# Substitutions in a minibinder against an Aerococcus oxidoreductase

The target is the NAD(P)H-dependent oxidoreductase from Aerococcus sp. YH-aer221.

Target sequence: MKKIIGIVGSGSKGSTNEKLIKVIKENYQEKFDIDILFPKDWPVFDKNFEKDLPNSVLAAAKAIETADGVIISAAEYDHSIAAVLSNALAWLSFTHYPLVNKPVLTMGTSYGRLGSSRAQTHLHQALQAPQIHAAVMPGEAFLLSYALQDFDDQGRLVDNEYKARLDDLMIRFDDFIQWNNNLDQEKNAAKQRAHKYDLDYTFNKEVDA

Starting binder: SQEDELSIYQAEIEIFKGRTIIEEMKKNGYRPKHAARARDLLEHAIKRLRKVDAPEAPELIAEARALLAELN

This is the structural model for those sequences.
């Protein structure tokens, strides 16, 4: 059984991005043990707290570091990811880089026809940053369009086509995690490169200022 | 307890960062600001670990002290 961390990338309570991760947690519990993180409750990122990291950030970083994979469901605000998700990524890039080479599956929901697709572009760029550098599963993102209509009053997906696509997606994600774990020897080297990038930026900034 | 586990985890982060700074200086040369930051992180990790009653704390303290000795 694989351990997965689900990240709800929305500031709204009861968002359809939260419902999507909860559906996946419920429907695939035979293969995945999913714990859900709610970054909307995290404090605003501040690098002055390097020696006093918030407990929510420490717990999340520890959980992600030991997890086999991460699922991120991203809301879209003004063609971008939500501020709470950007904030979470900043905090996680400020620990010892639990996302580096971590298998990541991205998805999103929207009330309109595009399903958060523009936020996906920005999310993928952010996940490539050296202190994040996640192993994002390639292919079409899983996006729920018109998401208010996609869940019943029990929070379950009602559309059989979406259910079938999720079944296929979760099989592919299981395989992707296994493939990425076979490259495991590169993970320590990638963490060292991420930390070296942080040192170079910090010290070059101090010299140039 | 969970508070102790998170406190140990933050000390592990501090030790990791301190170790990486020391390894970088071995490769690229000694820098006083880098050494000062590494020392600060490692000393803070030890201070944190002394407040935790956990079986892994003595071993982590020993690791942090060995790294501090490399800075002298």
């Amino acid at each position: 059984m694989k351990k997965i961390i689900g990240i709800v990338g929305s500031g709204s309570k009861g968002s359809t991005n939260e419902k999507l991760i909860k559906v996946i947690k419920e429907n695939y519990q035979e293969k995945f043990d999913i714990d859900i993180l709610f970054p909307k409750d995290w404090p605003v990122f501040d690098k002055n707290f390097e020696k006093d990291l918030p407990n929510s950030v420490l717990a999340a970083a520890k959980a992600i570091e030991t997890a086999d994979g991460v699922i991120i469901s991203a809301a879209e605000y003004d063609h971008s990811i939500a501020a709470v998700l950007s904030n979470a990524l900043a905090w996680l890039s400020f620990t010892h880089y639990p996302l580096v080479n971590k298998p990541v599956l991205t998805m999103g929901t929207s009330y309109g026809r595009l399903g958060s697709s523009r936020a996906q572009t920005h999310l993928h760029q952010a996940l490539q940053a050296p202190q994040i550098h996640a192993a994002v599963m390639p292919g079409e993102a899983f996006l729920l369009s018109y998401a208010l209509q996609d869940f019943d009053d029990q929070g379950r997906l009602v559309d059989n086509e979406y259910k079938a696509r999720l079944d296929d997606l979760m099989i592919r994600f299981d395989d992707f995690i296994q493939w990425n774990n076979n490259l495991d020897q590169e993970k320590n080297a990638a963490k060292q490169r991420a930390h070296k990038y942080d040192l170079d930026y910090t010290f070059n900034k101090e010299v140039d200022a | 307890s969970q508070e102790d586990e998170l406190s140990i985890y933050q000390a592990e982060i501090e030790i990791f960062k301190g170790r990486t700074i020391i390894e970088e200086m071995k490769k690229n040369g000694y820098r006083p600001k880098h050494a000062a930051r590494a020392r600060d992180l490692l000393e803070h990790a030890i201070k944190r670990l002394r407040k935790v009653d956990a079986p892994e704390a003595p071993e982590l303290i020993a690791e942090a002290r060995a790294l501090l000795a490399e800075l002298n």

Every structure here is a computer model, and every effect on binding is predicted from those models, not measured.

## E to R at position 5

If we change E to R at position 5, in the binder's first helix, do we lose predicted affinity?

Result: Yes, it falls. E5 forms a salt bridge with the target's K62, whereas arginine finds no lasting partner. Trading an attraction for like charges is the probable cost. The starting design remains the incumbent, our best so far.

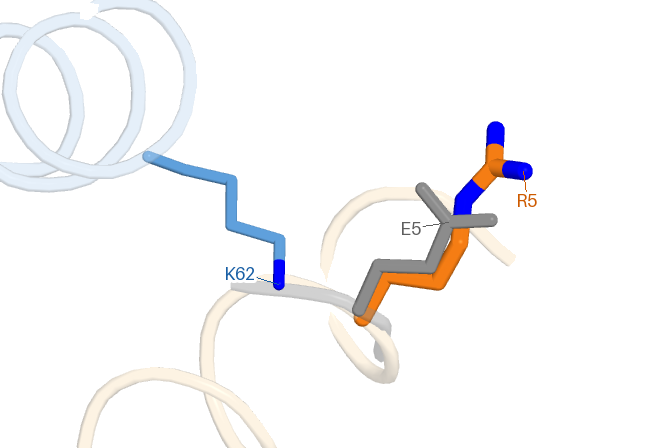
E to R at position 5 beside the target's K62, with the old side chain gray, the new one orange and target residues blue. The close-ups each come from a single predicted structure, whose polar contacts are dashed; the discussion ignores those that don't recur across predictions.

## Q to W at position 10

How is the computed favourability of binding affected by Q to W at position 10, in the first helix?

Result: It goes down. Q10 hydrogen-bonds to the backbone of a target loop at E50, K51 and L53, and rests against L53 and L58. Tryptophan lies against K51, D52, L53 and L58 but makes none of those bonds. Bulk seems a poor replacement for a well-placed amide.

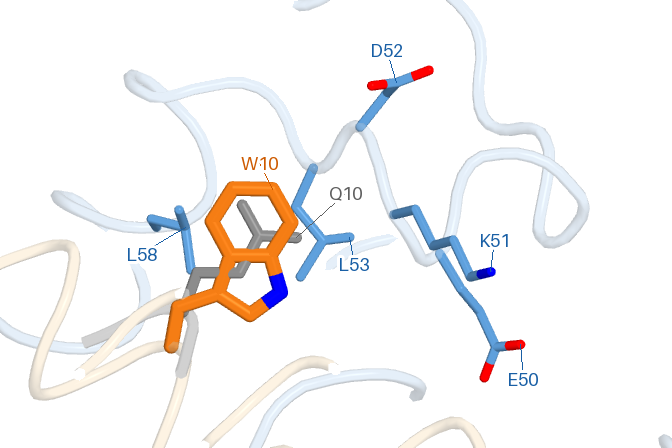
Q to W at position 10, with the target's E50 to L53 and L58.

## E to Q at position 23

Does E to Q at position 23, in the first helix, favour or disfavour predicted binding?

Result: It disfavours it. E23 only grazes the target's Q192, and glutamine holds no contact. The binder shifts, with Q10 losing its bond to the target's L53 backbone and I13 leaving the target's T95. Those losses may matter, though the contacts do not explain why the binder moves.

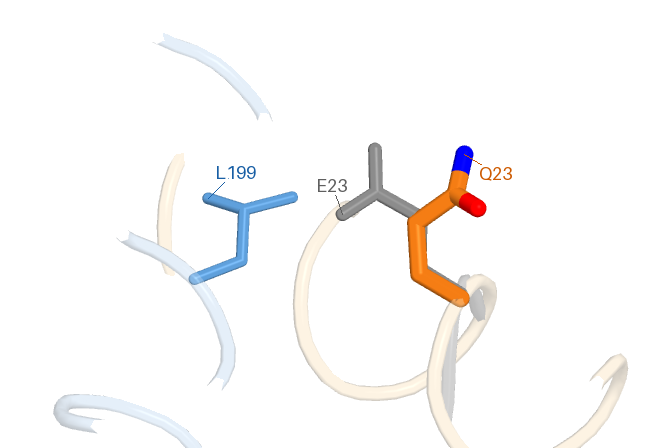
E to Q at position 23 with the target's L199, the old binder overlaid on the new pose.

## H to Q at position 44

Is the mutant with H to Q at position 44, in the second helix, expected to keep, gain or lose binding?

Result: It is likely to keep it. H44 leans on the target's K51, while glutamine only brushes it. That contact appears to contribute little, and the incumbent stays.

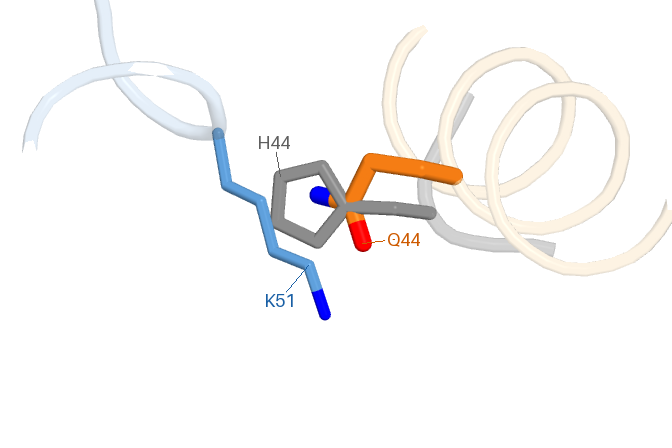
H to Q at position 44, with the target's K51.

## Y to H at position 9

If we change Y to H at position 9, in the first helix, does modelled affinity drop?

Result: Yes, it drops. Y9 lies along a target helix at A61 and K62, hydrogen-bonding to E65 and the A61 backbone. Histidine touches the target's L58 and K62 and bonds to the K62 backbone instead. The smaller ring probably lacks the reach to cover this surface as well.

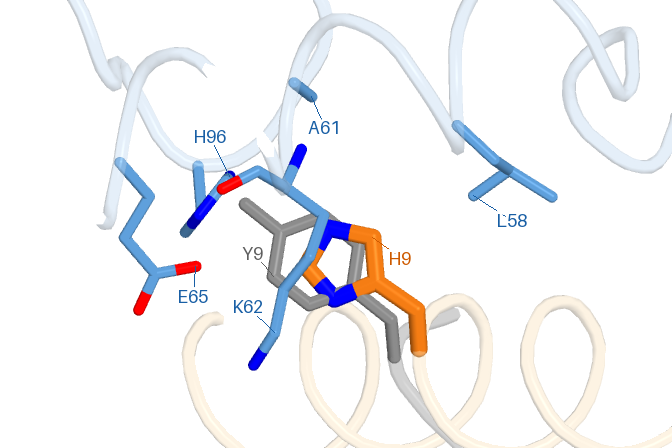
Y to H at position 9, with the target's L58, A61, K62, E65 and H96.

## H to E at position 44

What does H to E at position 44 do to the predicted favourability of binding?

Result: It is essentially unaffected. Glutamate rests against the target's K51 as histidine does, but no salt bridge appears. Placing opposite charges near each other does not guarantee a gain, and the incumbent keeps H44.

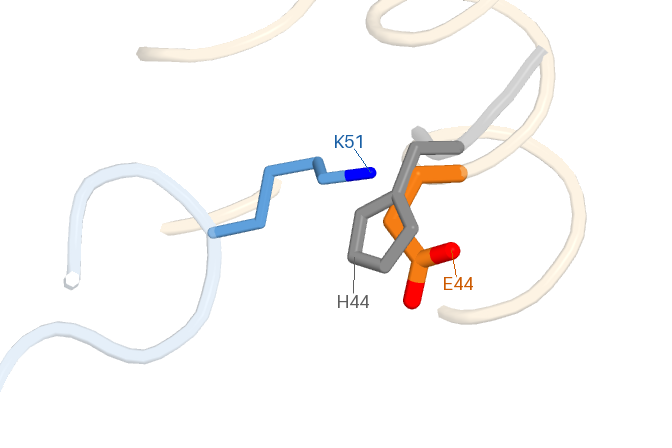
H to E at position 44, with the target's K51.

## I to V at position 13

Is I to V at position 13, in the first helix, predicted to favour binding or disfavour it?

Result: It disfavours it. I13 nestles against the target's loop residues T95 and H96. Valine is just one carbon smaller, yet the mutant cannot be placed on the target with confidence. A snug fit may be needed here, but we have no reliable new contacts to check that against.

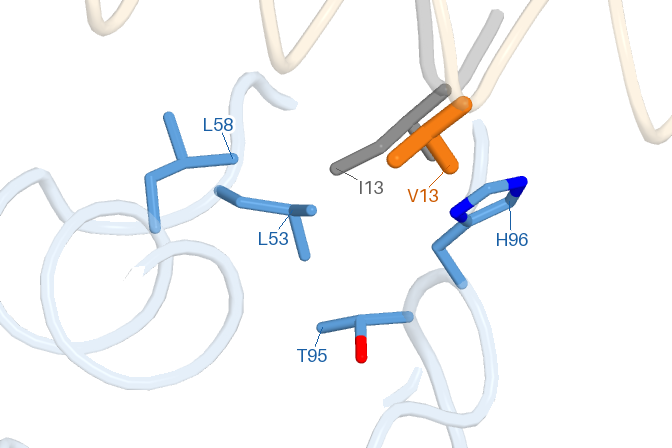
I to V at position 13, with the target's L53, L58, T95 and H96.

## E to A at position 14

Should we expect E to A at position 14, in the first helix, to keep, gain or lose binding?

Result: It is likely to keep it. E14 skims the target's E50 and K51, and alanine makes no lasting contact. Elsewhere, the binder's Q10 picks up the target's D52 and its R37 forms a salt bridge with the target's D198, while its Y9 loses the bond to E65. These changes may offset one another, and the incumbent stands.

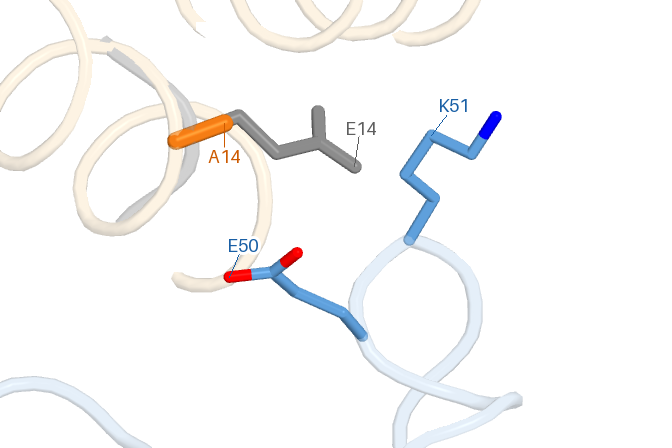
E to A at position 14, with the target's E50 and K51.

## Q to R at position 10

If we change Q to R at position 10, do we lose computed affinity?

Result: Yes, we do. Arginine keeps the bond to the target's L53 backbone and the contact with L58, and adds a bond to N55. However, it gives up glutamine's bonds to the E50 and K51 backbone. As with tryptophan, a larger side chain seems unable to reproduce glutamine's hold on this loop.

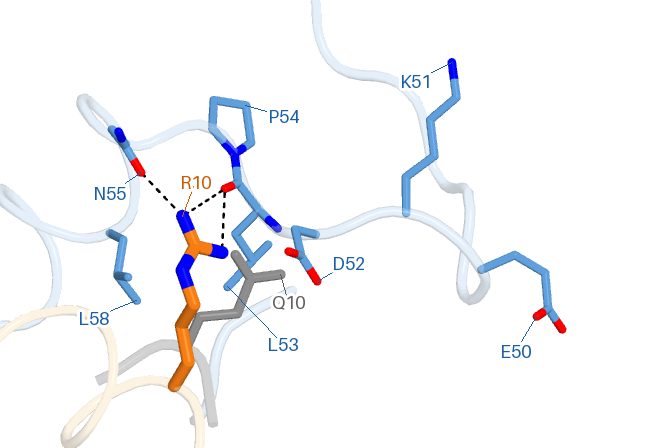
Q to R at position 10, with the target's E50 to N55 and L58.

## H to Y at position 44

How does the modelled favourability of binding respond to H to Y at position 44?

Result: It holds about level. Tyrosine takes over histidine's contact with the target's K51 and adds nothing new. Amide, acid and larger ring all fare alike, which suggests a permissive position. The incumbent is unchanged.

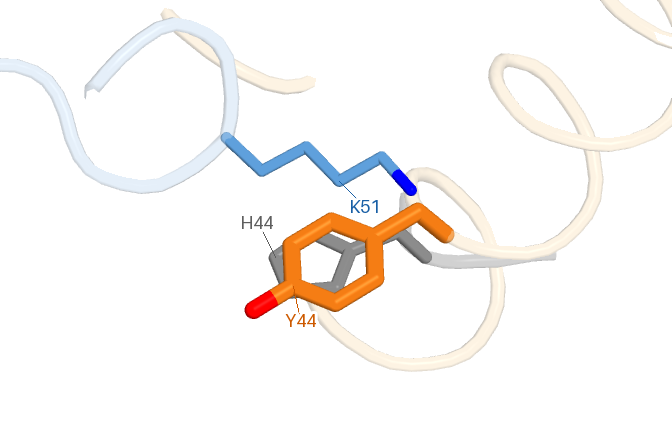
H to Y at position 44, with the target's K51.

## K to Y at position 17

Does K to Y at position 17, in the first helix, favour or disfavour predicted binding?

Result: It disfavours it. K17 forms a salt bridge with the target's E50, bonds to the F94 backbone and lies against H195. Tyrosine keeps the latter contacts, reaches the target's F49 and Y97, and bonds to the T95 backbone, but cannot make the salt bridge. The binder's T20 also gains a bond to H195, while its Y9 loses the one to E65. The lost charge pair plausibly outweighs the added contacts.

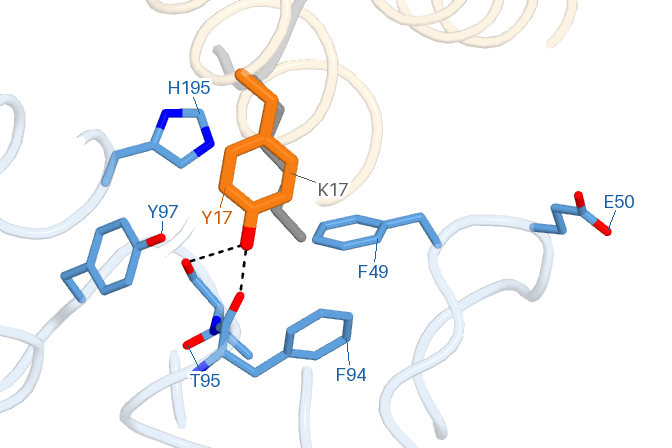
K to Y at position 17, with the target's F49, E50, F94, T95, Y97 and H195.

## I to L at position 21

Is the mutant with I to L at position 21, in the first helix, expected to keep, gain or lose binding?

Result: It is likely to lose binding. I21 meets L199 in a helix near the target's C-terminus, whereas leucine settles against nothing on the target. The two side chains are isomers, so shape is the likely issue: isoleucine branches closer to the backbone.

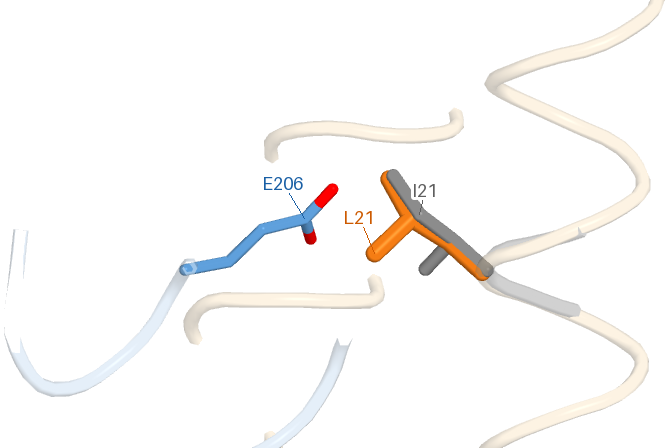
I to L at position 21 with the target's E206, the old binder overlaid on the new pose.

## E to Y at position 24

If we change E to Y at position 24, in the first helix, do we lose predicted affinity?

Result: No, we gain it. E24 hardly reaches the target's K196. Tyrosine spreads across K196, L199 and D200 and hydrogen-bonds to D200. Its ring can cover nonpolar carbons while its hydroxyl serves the acid, which probably explains the gain. This mutant becomes the incumbent.

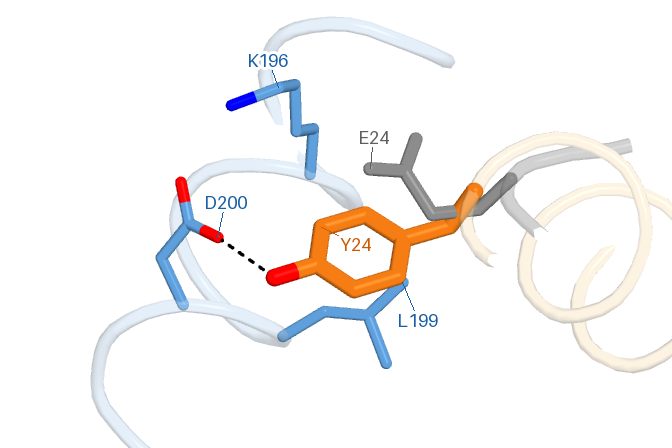
E to Y at position 24, with the target's K196, L199 and D200.

## E to Q at position 14

How is the computed favourability of binding affected by E to Q at position 14?

Result: It goes up. Where glutamate only skims the target's E50 and K51, glutamine settles against K51, and the binder's R48 gains a salt bridge with the target's D52. Removing a negative charge near E50 may help, but alanine does that too and brought no gain in the starting design. Glutamine's own contact therefore seems to matter. Q14 joins Y24 in the new incumbent.

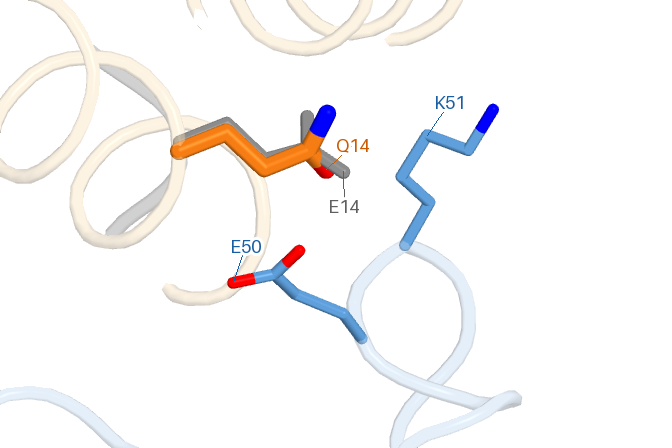
E to Q at position 14, with the target's E50 and K51.

## I to T at position 21

Is I to T at position 21 predicted to favour binding or disfavour it?

Result: It favours it. Threonine keeps isoleucine's contact with the target's L199. The binder's H34, in the second helix, now also touches L199 and bonds to its backbone. Threonine branches near the backbone, like isoleucine and unlike leucine, and its smaller size may let H34 approach. The incumbent now carries Q14, T21 and Y24.

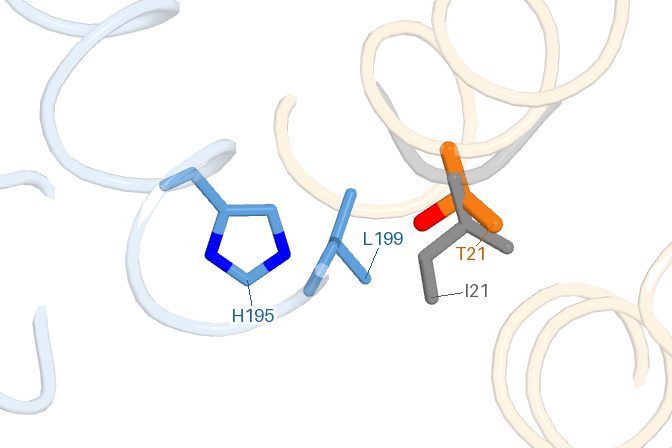
I to T at position 21, with the target's H195 and L199.

## R to L at position 48

Should we expect R to L at position 48, in the second helix, to keep, gain or lose binding?

Result: It is likely to keep it. R48 bonds to the target's K51 backbone and pairs with D52, and leucine does neither. The binder's Q14 and H44 now bond to that backbone, and its Q10 touches D52. Meanwhile, Q10 loses its bond to the target's E50 backbone, and neither Q10 nor Q14 still rests against K51. The rearrangement apparently compensates, and the incumbent retains R48.

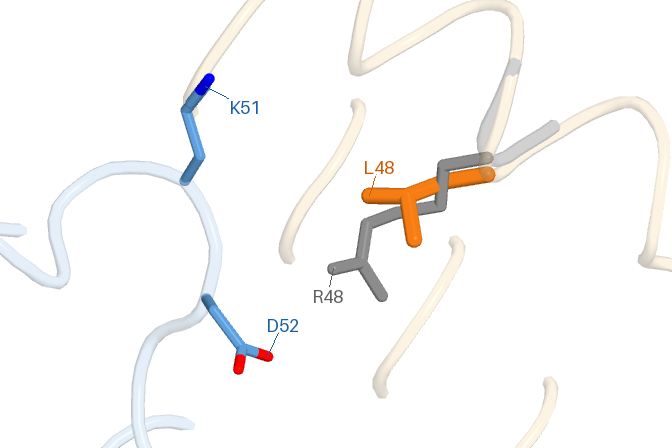
R to L at position 48, with the target's K51 and D52.

## E to I at position 5

If we change E to I at position 5, does modelled affinity drop?

Result: No, it is kept. In this incumbent, E5 makes only glancing contact with the target's K62. Isoleucine lies against that lysine, while the binder's T21 loses touch with the target's L199. The exchange seems roughly even, and E5 stays.

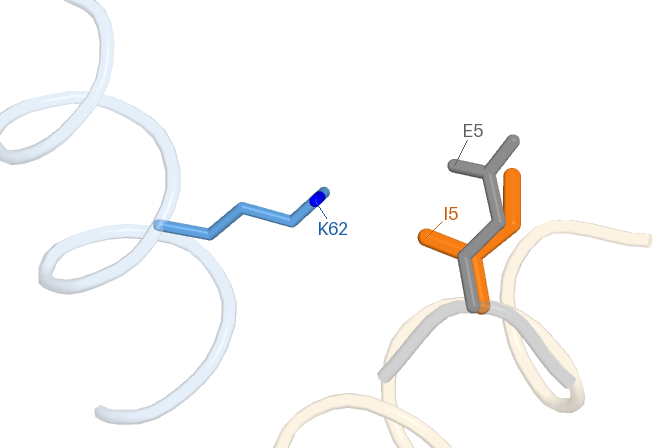
E to I at position 5, with the target's K62.

## E to R at position 5

What does E to R at position 5 do to the predicted favourability of binding in the present incumbent?

Result: It is about the same. Arginine again finds no lasting partner, and the binder's H34 loses contact with the target's F203. In the starting design, this substitution broke a salt bridge with the target's K62. Here that bridge has already faded, so there is probably less to lose. The incumbent stands.

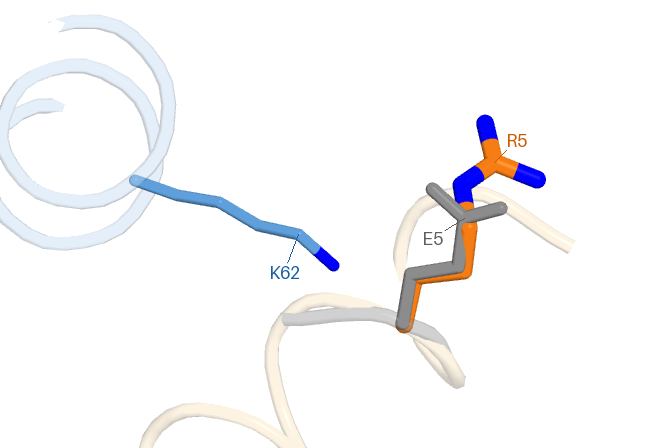
E to R at position 5, with the target's K62.

## The best design

The best design carries E to Q at position 14, I to T at position 21 and E to Y at position 24. Its predicted binding is far better than that of the starting design, and its interface is modelled with confidence.

Final binder: SQEDELSIYQAEIQIFKGRTTIEYMKKNGYRPKHAARARDLLEHAIKRLRKVDAPEAPELIAEARALLAELN

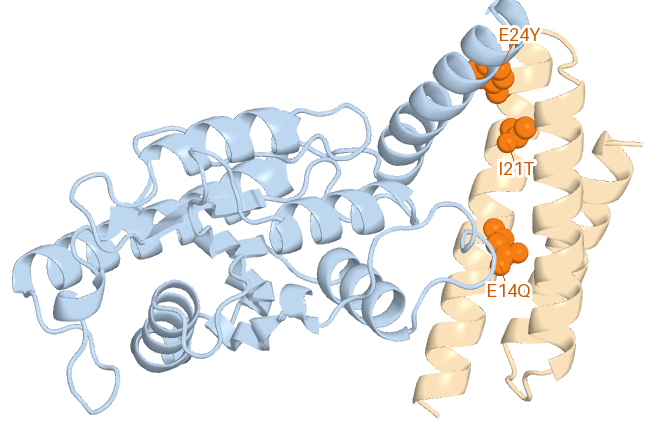
The whole final complex, with the target pale blue, the binder pale orange and the substituted side chains as orange spheres.

## What this target wants from a binder

The predictions favour an interface carried by the binder's first helix. They prefer tyrosine at position 9 against the target helix around A61 and K62, glutamine at 10 to bond with the loop backbone from E50 to L53, isoleucine at 13 against T95 and H96, and lysine at 17 to pair with E50. The binder's L6, F16 and T20 also touch the target, as do H34, R37 and D40 in the second helix, but none of these was varied.

The predicted gains come from a neutral amide at binder position 14 beside the target's K51, a small branched threonine at 21 beside L199, and a tyrosine at 24 that covers K196 and L199 and bonds to D200. Binder positions 44 and 48 tolerate the substitutions tried, as does position 5 when it has no salt bridge to lose.

The models argue against shrinking the binder's Y9 or I13, enlarging Q10, trading the charge of K17 for a ring, or placing leucine at 21. They also favour keeping E23, which hydrogen-bonds to the target's Q192 in the final design.